The starting design is a nanobody against a STAS/SEC14 domain-containing protein from Massilia. Its CDR3 runs along a target strand, while CDR1, CDR2 and part of the framework cover a neighbouring helix. All structures and binding outcomes here are computed predictions, not measurements.

Target sequence: MMTDPGAALPPQLDVRVSGDLLLVEVQGEMNEAVLRACQLRVVELAHATGLRRVLYDARAMIAPGANIALMQQKLDDQLGGMKLRRAIVVPGAKLAYLARIAFFEGEDRVFYDDLDAAKAWLREGA

Starting nanobody: QVQLVESGGGLVQAGGSLRLSCAASGFTGIILVMGWYRQAPGKQRELVAAIFDDGDTDYADFVKGRFTISRGNAKNTVYLQMNSLSVEDTAVYYCATDVKYRGNSEIETYWGQGTQVTVSS

This is the structural model for those sequences.
Amino acid sequence: MMTDPGAALPPQLDVRVSGDLLLVEVQGEMNEAVLRACQLRVVELAHATGLRRVLYDARAMIAPGANIALMQQKLDDQLGGMKLRRAIVVPGAKLAYLARIAFFEGEDRVFYDDLDAAKAWLREGA
Amino acid sequence: QVQLVESGGGLVQAGGSLRLSCAASGFTGIILVMGWYRQAPGKQRELVAAIFDDGDTDYADFVKGRFTISRGNAKNTVYLQMNSLSVEDTAVYYCATDVKYRGNSEIETYWGQGTQVTVSS
């Protein structure tokens, strides 16, 4: 019986396959442990499925300090050759700004409270 | 055409001060945040300070009260007062802004060309 190596995600975090996308739902307080768990699970599912398009629903996330956004940059430096296309859905200007810091370069876009627009953009050129 | 123009950089002795300016023009959307970033040779670009449309501010930890971000009389202008400068503050400083356009949920980010700050010991 194979055990799921990522079975216990933090309560702030849900990472799953949703149709043709990887879906990240994040709520509440972001910290280093949650951020690392999220990246690890996204990479694991991307490898297992071949999917590279990720929707981050951050509408219920409490805005962390900028240090957390900088930590995401460093995690992205460690993706190796994996290229992700990410849409980040935010509830306001503070999280939009932090997402820009976190996903500084790459094929990433930030959307203001609009999951449908984010999904449509992720699917362009599919 | 959206433009961000930084000014006020230059050479300054350690312990000295500089005031950076950034003026944004050429857009029809709403500015959500304006901020300052910096990049030293061989390092990643990093946040320095940001100011939001409601007047709230955010500072990187290394600022430690030495820098102050503020708005000009026109909401499209932002300043960075940098005091107690040290050699570690030597970098190219960039202005950036997030803009939301009516009818578009995607947030657009614009960057300036940068202004050099050099702190000599």

Numbering is sequential along each chain, with no antibody scheme. On the helix, target Tyr97 is surrounded by binder Val33, Leu47, Ala50, Phe52 and Asp58, while target Arg100 meets binder Tyr37, Asp98 and Thr109. Along the strand, binder Ser105 and Ile107 form backbone hydrogen bonds with target Tyr112 and Val110. Each round mutates the best design so far, the template, and is judged against it.

Round one puts arginine in place of Ser105, and predicted binding is far weaker. Besides pairing with the strand, this CDR3 serine hydrogen-bonds to target Asp114. Arginine might seem a natural partner for an aspartate, but the variant cannot be placed reliably, perhaps because the site suits only a short side chain.

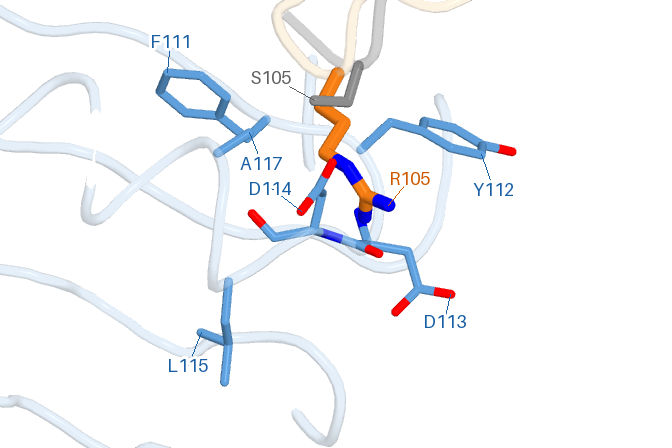
Arginine in place of Ser105, overlaid on the template's pose near target Tyr112 and Asp114, with the old side chain gray, the new orange and target residues blue. Each close-up shows one of several predicted models, with close polar atoms joined by dashes; the discussion ignores those that don't recur across predictions.

Leucine in place of Ala50, in CDR2, makes a much poorer predicted binder. The alanine's methyl group rests against target Tyr97, and with leucine no convincing complex emerges. There is probably too little room for the extra carbons.

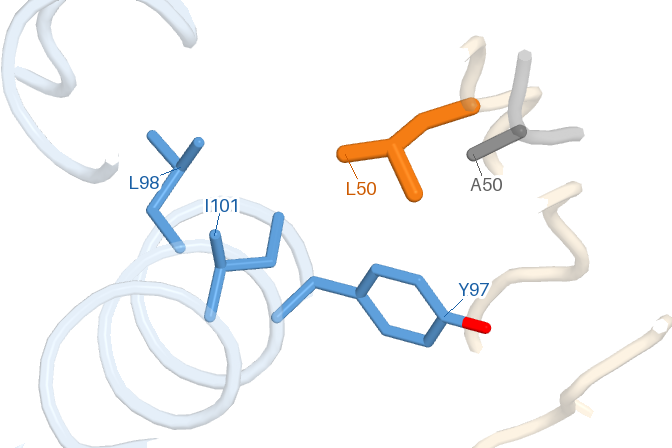
Leucine in place of Ala50, near target Tyr97, Leu98 and Ile101.

Tryptophan in place of Glu106, in CDR3, leaves predicted binding about the same. Both side chains lie against target Arg109 and Phe111, but only glutamate forms a salt bridge with the arginine. The broad indole ring may make up for that loss. The template keeps glutamate.

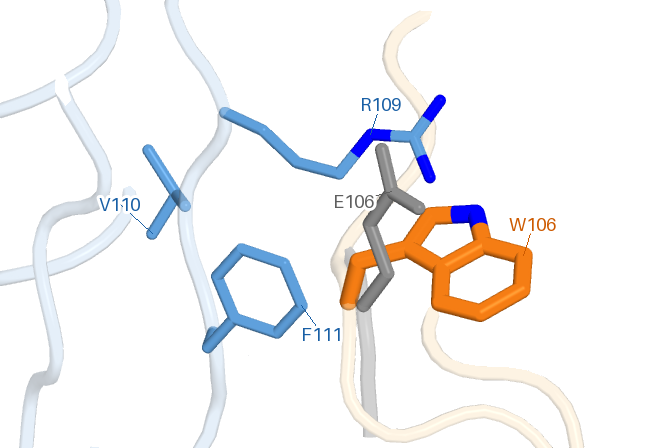
Tryptophan in place of Glu106, beside target Arg109, Val110 and Phe111.

Glycine in place of Phe52 is predicted to weaken binding. This CDR2 ring covers target Ala93, Lys94 and Tyr97, and without it the nanobody's placement becomes uncertain. Losing that nonpolar cover is the likely cost.

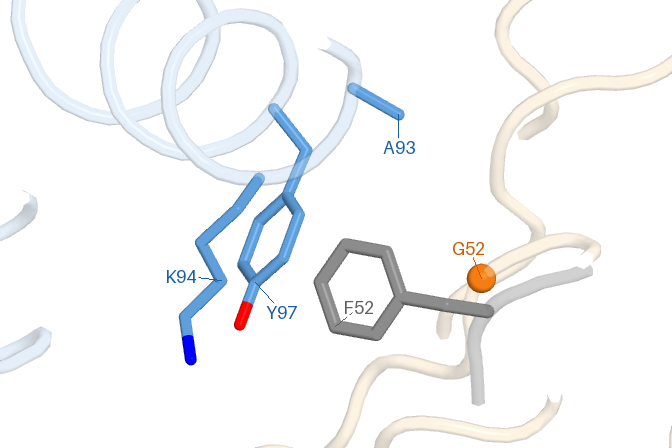
Glycine in place of Phe52, facing target Ala93, Lys94 and Tyr97.

With leucine in place of Asp98, in CDR3, predicted binding is stronger. Aspartate makes a salt bridge with target Arg100; leucine gives that up but touches target Ala96 and Tyr97 as well as the arginine. Binder Ile107 also gains packing against target Val110, while binder Thr109 eases off the arginine. Nonpolar contact with the helix seems worth more here than the charge pair, and Leu98 joins the template.

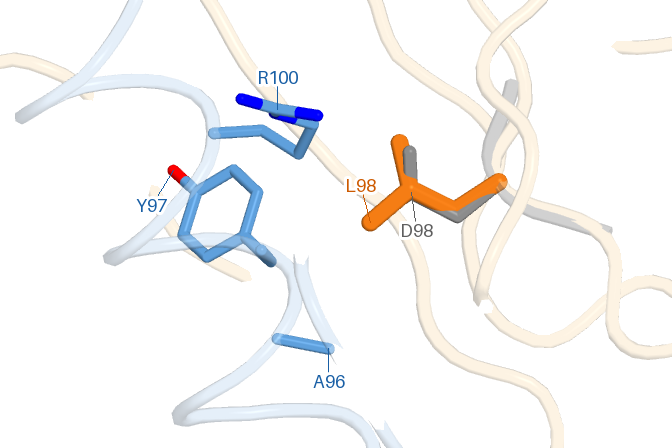
Leucine in place of Asp98, with target Ala96, Tyr97 and Arg100.

Lysine in place of Ser105 is predicted to weaken binding sharply. As with arginine, there is no dependable bound arrangement. A positive charge apparently cannot substitute for serine's compact hydrogen bond to target Asp114.

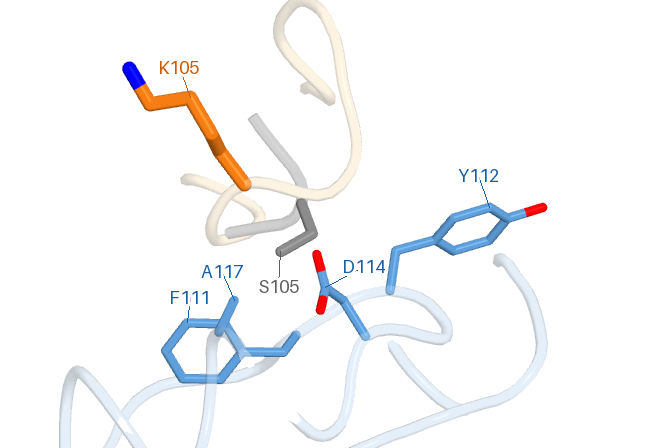
Lysine in place of Ser105, near target Tyr112, Asp114 and Ala117.

Round seven combines isoleucine in place of Val33 with tyrosine in place of Leu98, giving a far poorer predicted binder. In the template, both positions touch target Tyr97, from CDR1 and CDR3 respectively. The variant has no trustworthy fit. Enlarging both may crowd the helix, though either mutation alone could be responsible.

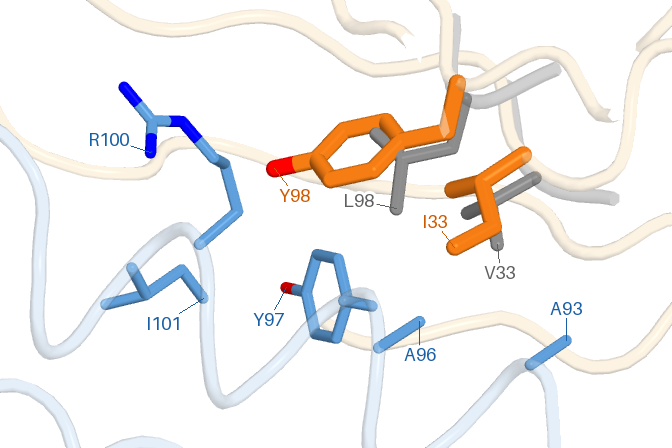
Isoleucine in place of Val33 and tyrosine in place of Leu98, around target Ala93, Ala96, Tyr97 and Arg100.

Proline in place of Tyr101 makes a better predicted binder. Neither residue keeps a steady contact with the target from this CDR3 position. Elsewhere, binder Asp56 now meets target Lys94, and binder Arg45 leaves target Phe104. These shifts don't clearly explain the gain, though proline may stiffen the loop in a useful shape. Pro101 is carried forward.

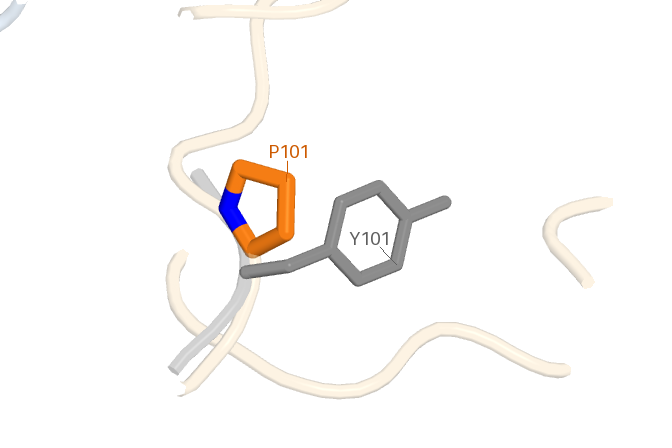
Proline in place of Tyr101, with no target residue close enough to draw.

With serine in place of Phe52, predicted binding is much weaker. Serine holds none of the ring's contacts. Binder Leu47 also loses target Tyr97, and binder Asp56 loses target Lys94. The framework picks up contacts with target Ile101 and Phe104, but these apparently cannot offset the loss around CDR2.

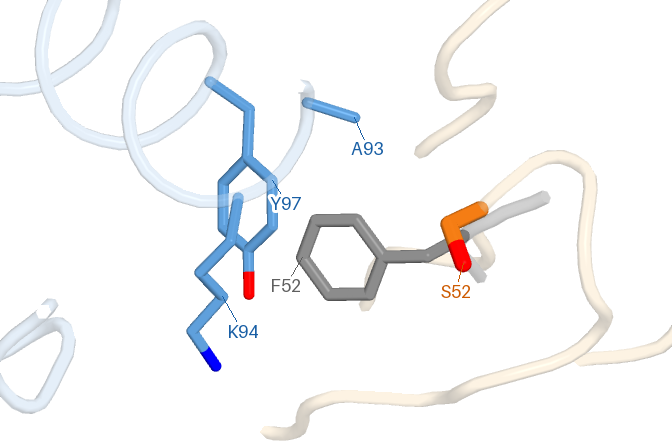
Serine in place of Phe52, opposite target Ala93, Lys94 and Tyr97.

Methionine in place of Asp58, together with tryptophan in place of Ile107, is predicted to weaken binding greatly. The CDR2 aspartate hydrogen-bonds to target Tyr97, and the CDR3 isoleucine nestles against target Val110 and Tyr112. The variant yields no credible complex. A lost hydrogen bond, an oversized ring at the strand, or both could be the cause.

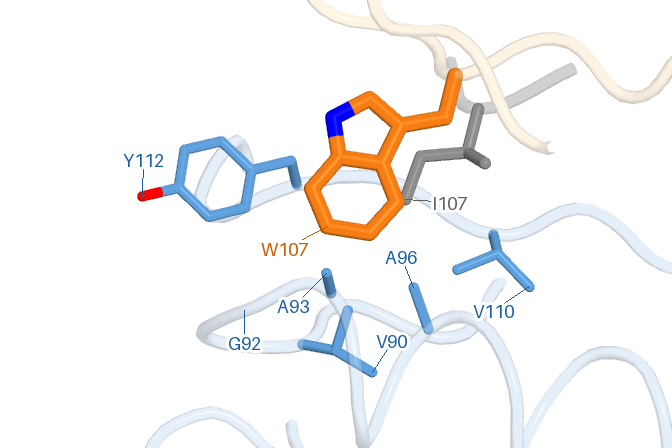
Tryptophan in place of Ile107, among target Val90, Ala96, Val110 and Tyr112.

Round eleven pairs leucine in place of Lys100 with glutamine in place of Thr109, and predicted binding is stronger. Leucine lies against target Tyr112 as lysine does, but without a charge. Glutamine, longer than threonine, settles against target Arg100, which the threonine only grazes. Either CDR3 mutation could supply the gain, and both enter the template.

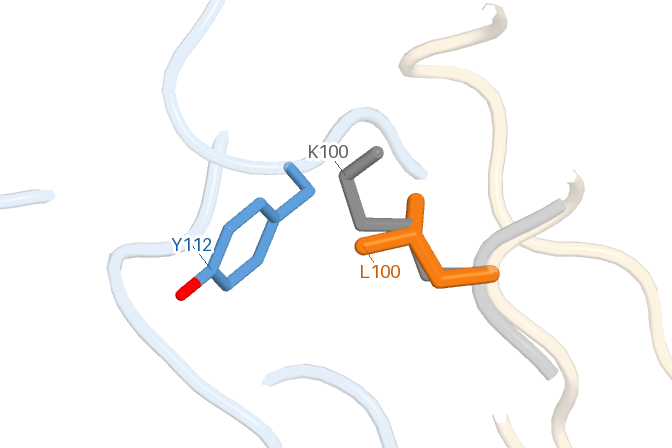
Leucine in place of Lys100, next to target Tyr112.

Tryptophan in place of Gln109 gives a poorer predicted binder. It still touches target Arg100, but the backbone of binder Ile107 loses a hydrogen bond that the template makes to that arginine, and binder Val33 loses contact with target Ala93. The bulky ring may disturb how the arginine sits.

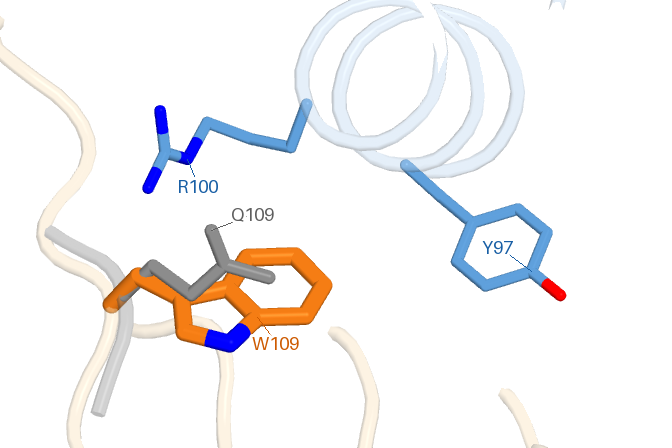
Tryptophan in place of Gln109, by target Tyr97 and Arg100.

Threonine in place of Leu100 leaves predicted binding far weaker. It scarcely reaches target Tyr112, which both leucine and lysine contact, suggesting that this position needs a longer carbon chain. Binder Ile107 gains contact with target Ala96 but loses its backbone hydrogen bond to target Arg100.

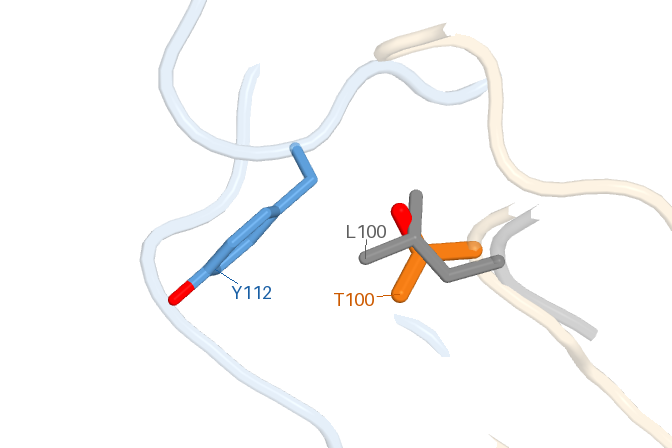
Threonine in place of Leu100, next to target Tyr112.

Leucine in place of Ser105 produces a much poorer predicted binder. The backbone pairing with target Tyr112 survives, and leucine touches target Asp114 and Ala117. However, the hydrogen bond to that aspartate disappears, and binder Trp111 comes away from target Phe104. Taken with arginine and lysine, this suggests that serine's small size, its hydroxyl or both matter.

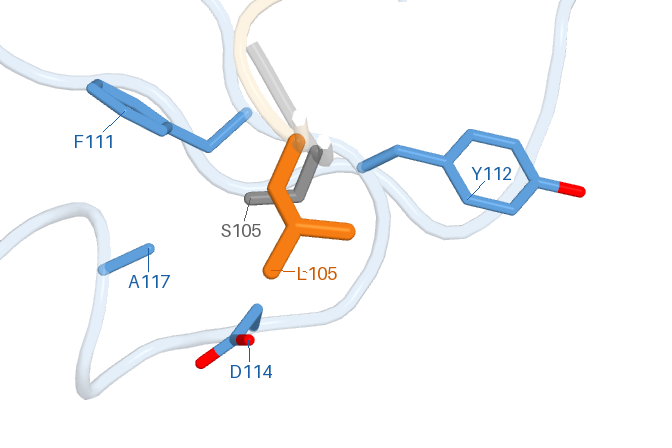
Leucine in place of Ser105, near target Tyr112, Asp114 and Ala117.

With glutamate in place of Phe52, predicted binding is far weaker. Glutamate keeps contact with target Ala93 and forms a salt bridge with target Lys94, but misses target Tyr97. Binder Leu32 and Leu98 also lose their contacts with target Ala93 and Arg100, respectively. A charge pair looks like a poor trade for nonpolar packing here.

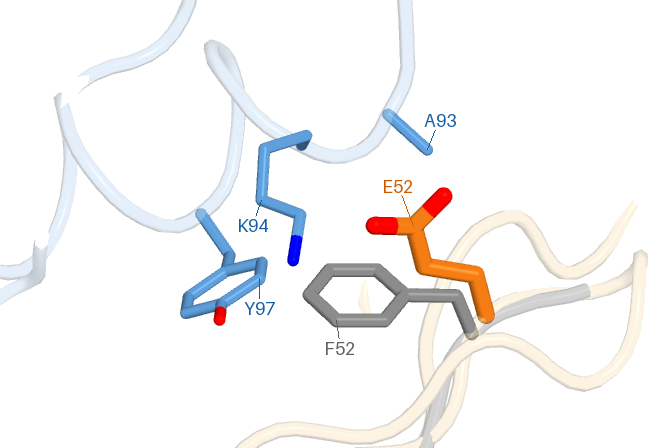
Glutamate in place of Phe52, with target Ala93, Lys94 and Tyr97.

Isoleucine in place of Phe52, plus tyrosine in place of Glu108, leaves predicted binding essentially unchanged. Isoleucine reaches the same helix residues as phenylalanine. In CDR3, the glutamate only brushes target Arg100, and tyrosine finds no lasting partner. Binder Tyr37 and Arg45 gain target Phe104, while binder Val33 loses target Ala93. A sizeable hydrophobe may suffice at position 52, although the two mutations could offset each other. The template stands.

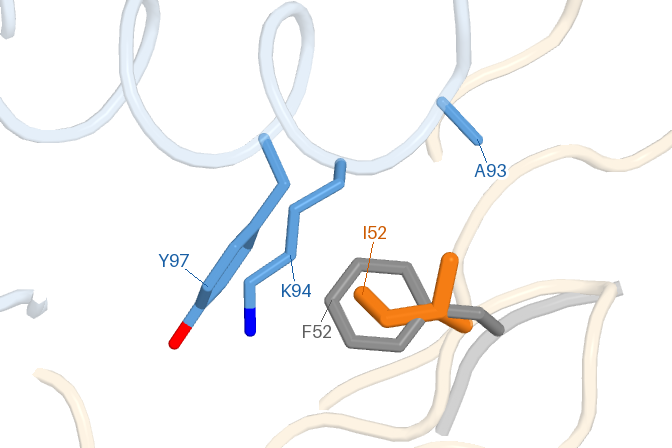
Isoleucine in place of Phe52, alongside target Ala93, Lys94 and Tyr97.

The best design overall is the template from round eleven, carrying Leu98, Leu100, Pro101 and Gln109. It is a far better predicted binder than the start, with a confidently modelled interface.

Final nanobody: QVQLVESGGGLVQAGGSLRLSCAASGFTGIILVMGWYRQAPGKQRELVAAIFDDGDTDYADFVKGRFTISRGNAKNTVYLQMNSLSVEDTAVYYCATLVLPRGNSEIEQYWGQGTQVTVSS

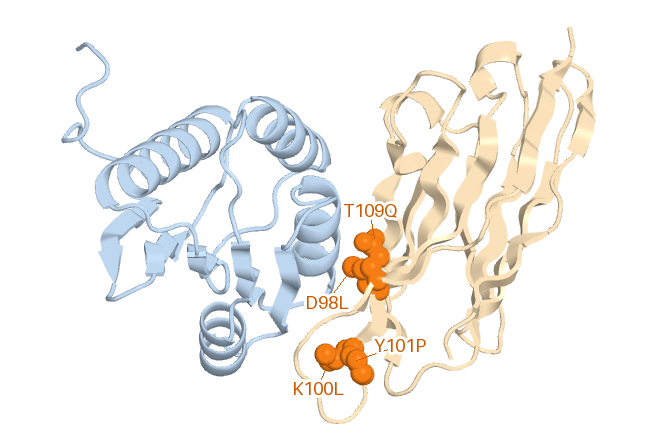
The final complex, with the target pale blue, the binder pale orange and side chains that differ from the start as orange spheres.

Against this target, the predictions favor snug nonpolar cover of the helix around its Tyr97. On the binder, that means leucine at 98, a substantial hydrophobe such as phenylalanine at 52 and a small residue at 50. Along the strand, they favor CDR3 backbone pairing, with binder Ser105 bonded to target Asp114 and a side chain at binder position 100 long enough to reach target Tyr112. The favored binder also has proline at 101 and glutamine at 109, the latter against target Arg100, while its position 106 accepts glutamate or tryptophan.

The things to avoid in the binder are bulk at 50 and 105, tryptophan at 109, threonine at 100, and tiny or polar residues at 52. Its Val33, Asp58 and Ile107 are sensible to keep, though the evidence comes only from paired mutations. Salt bridges gained at the expense of helix packing are not favored.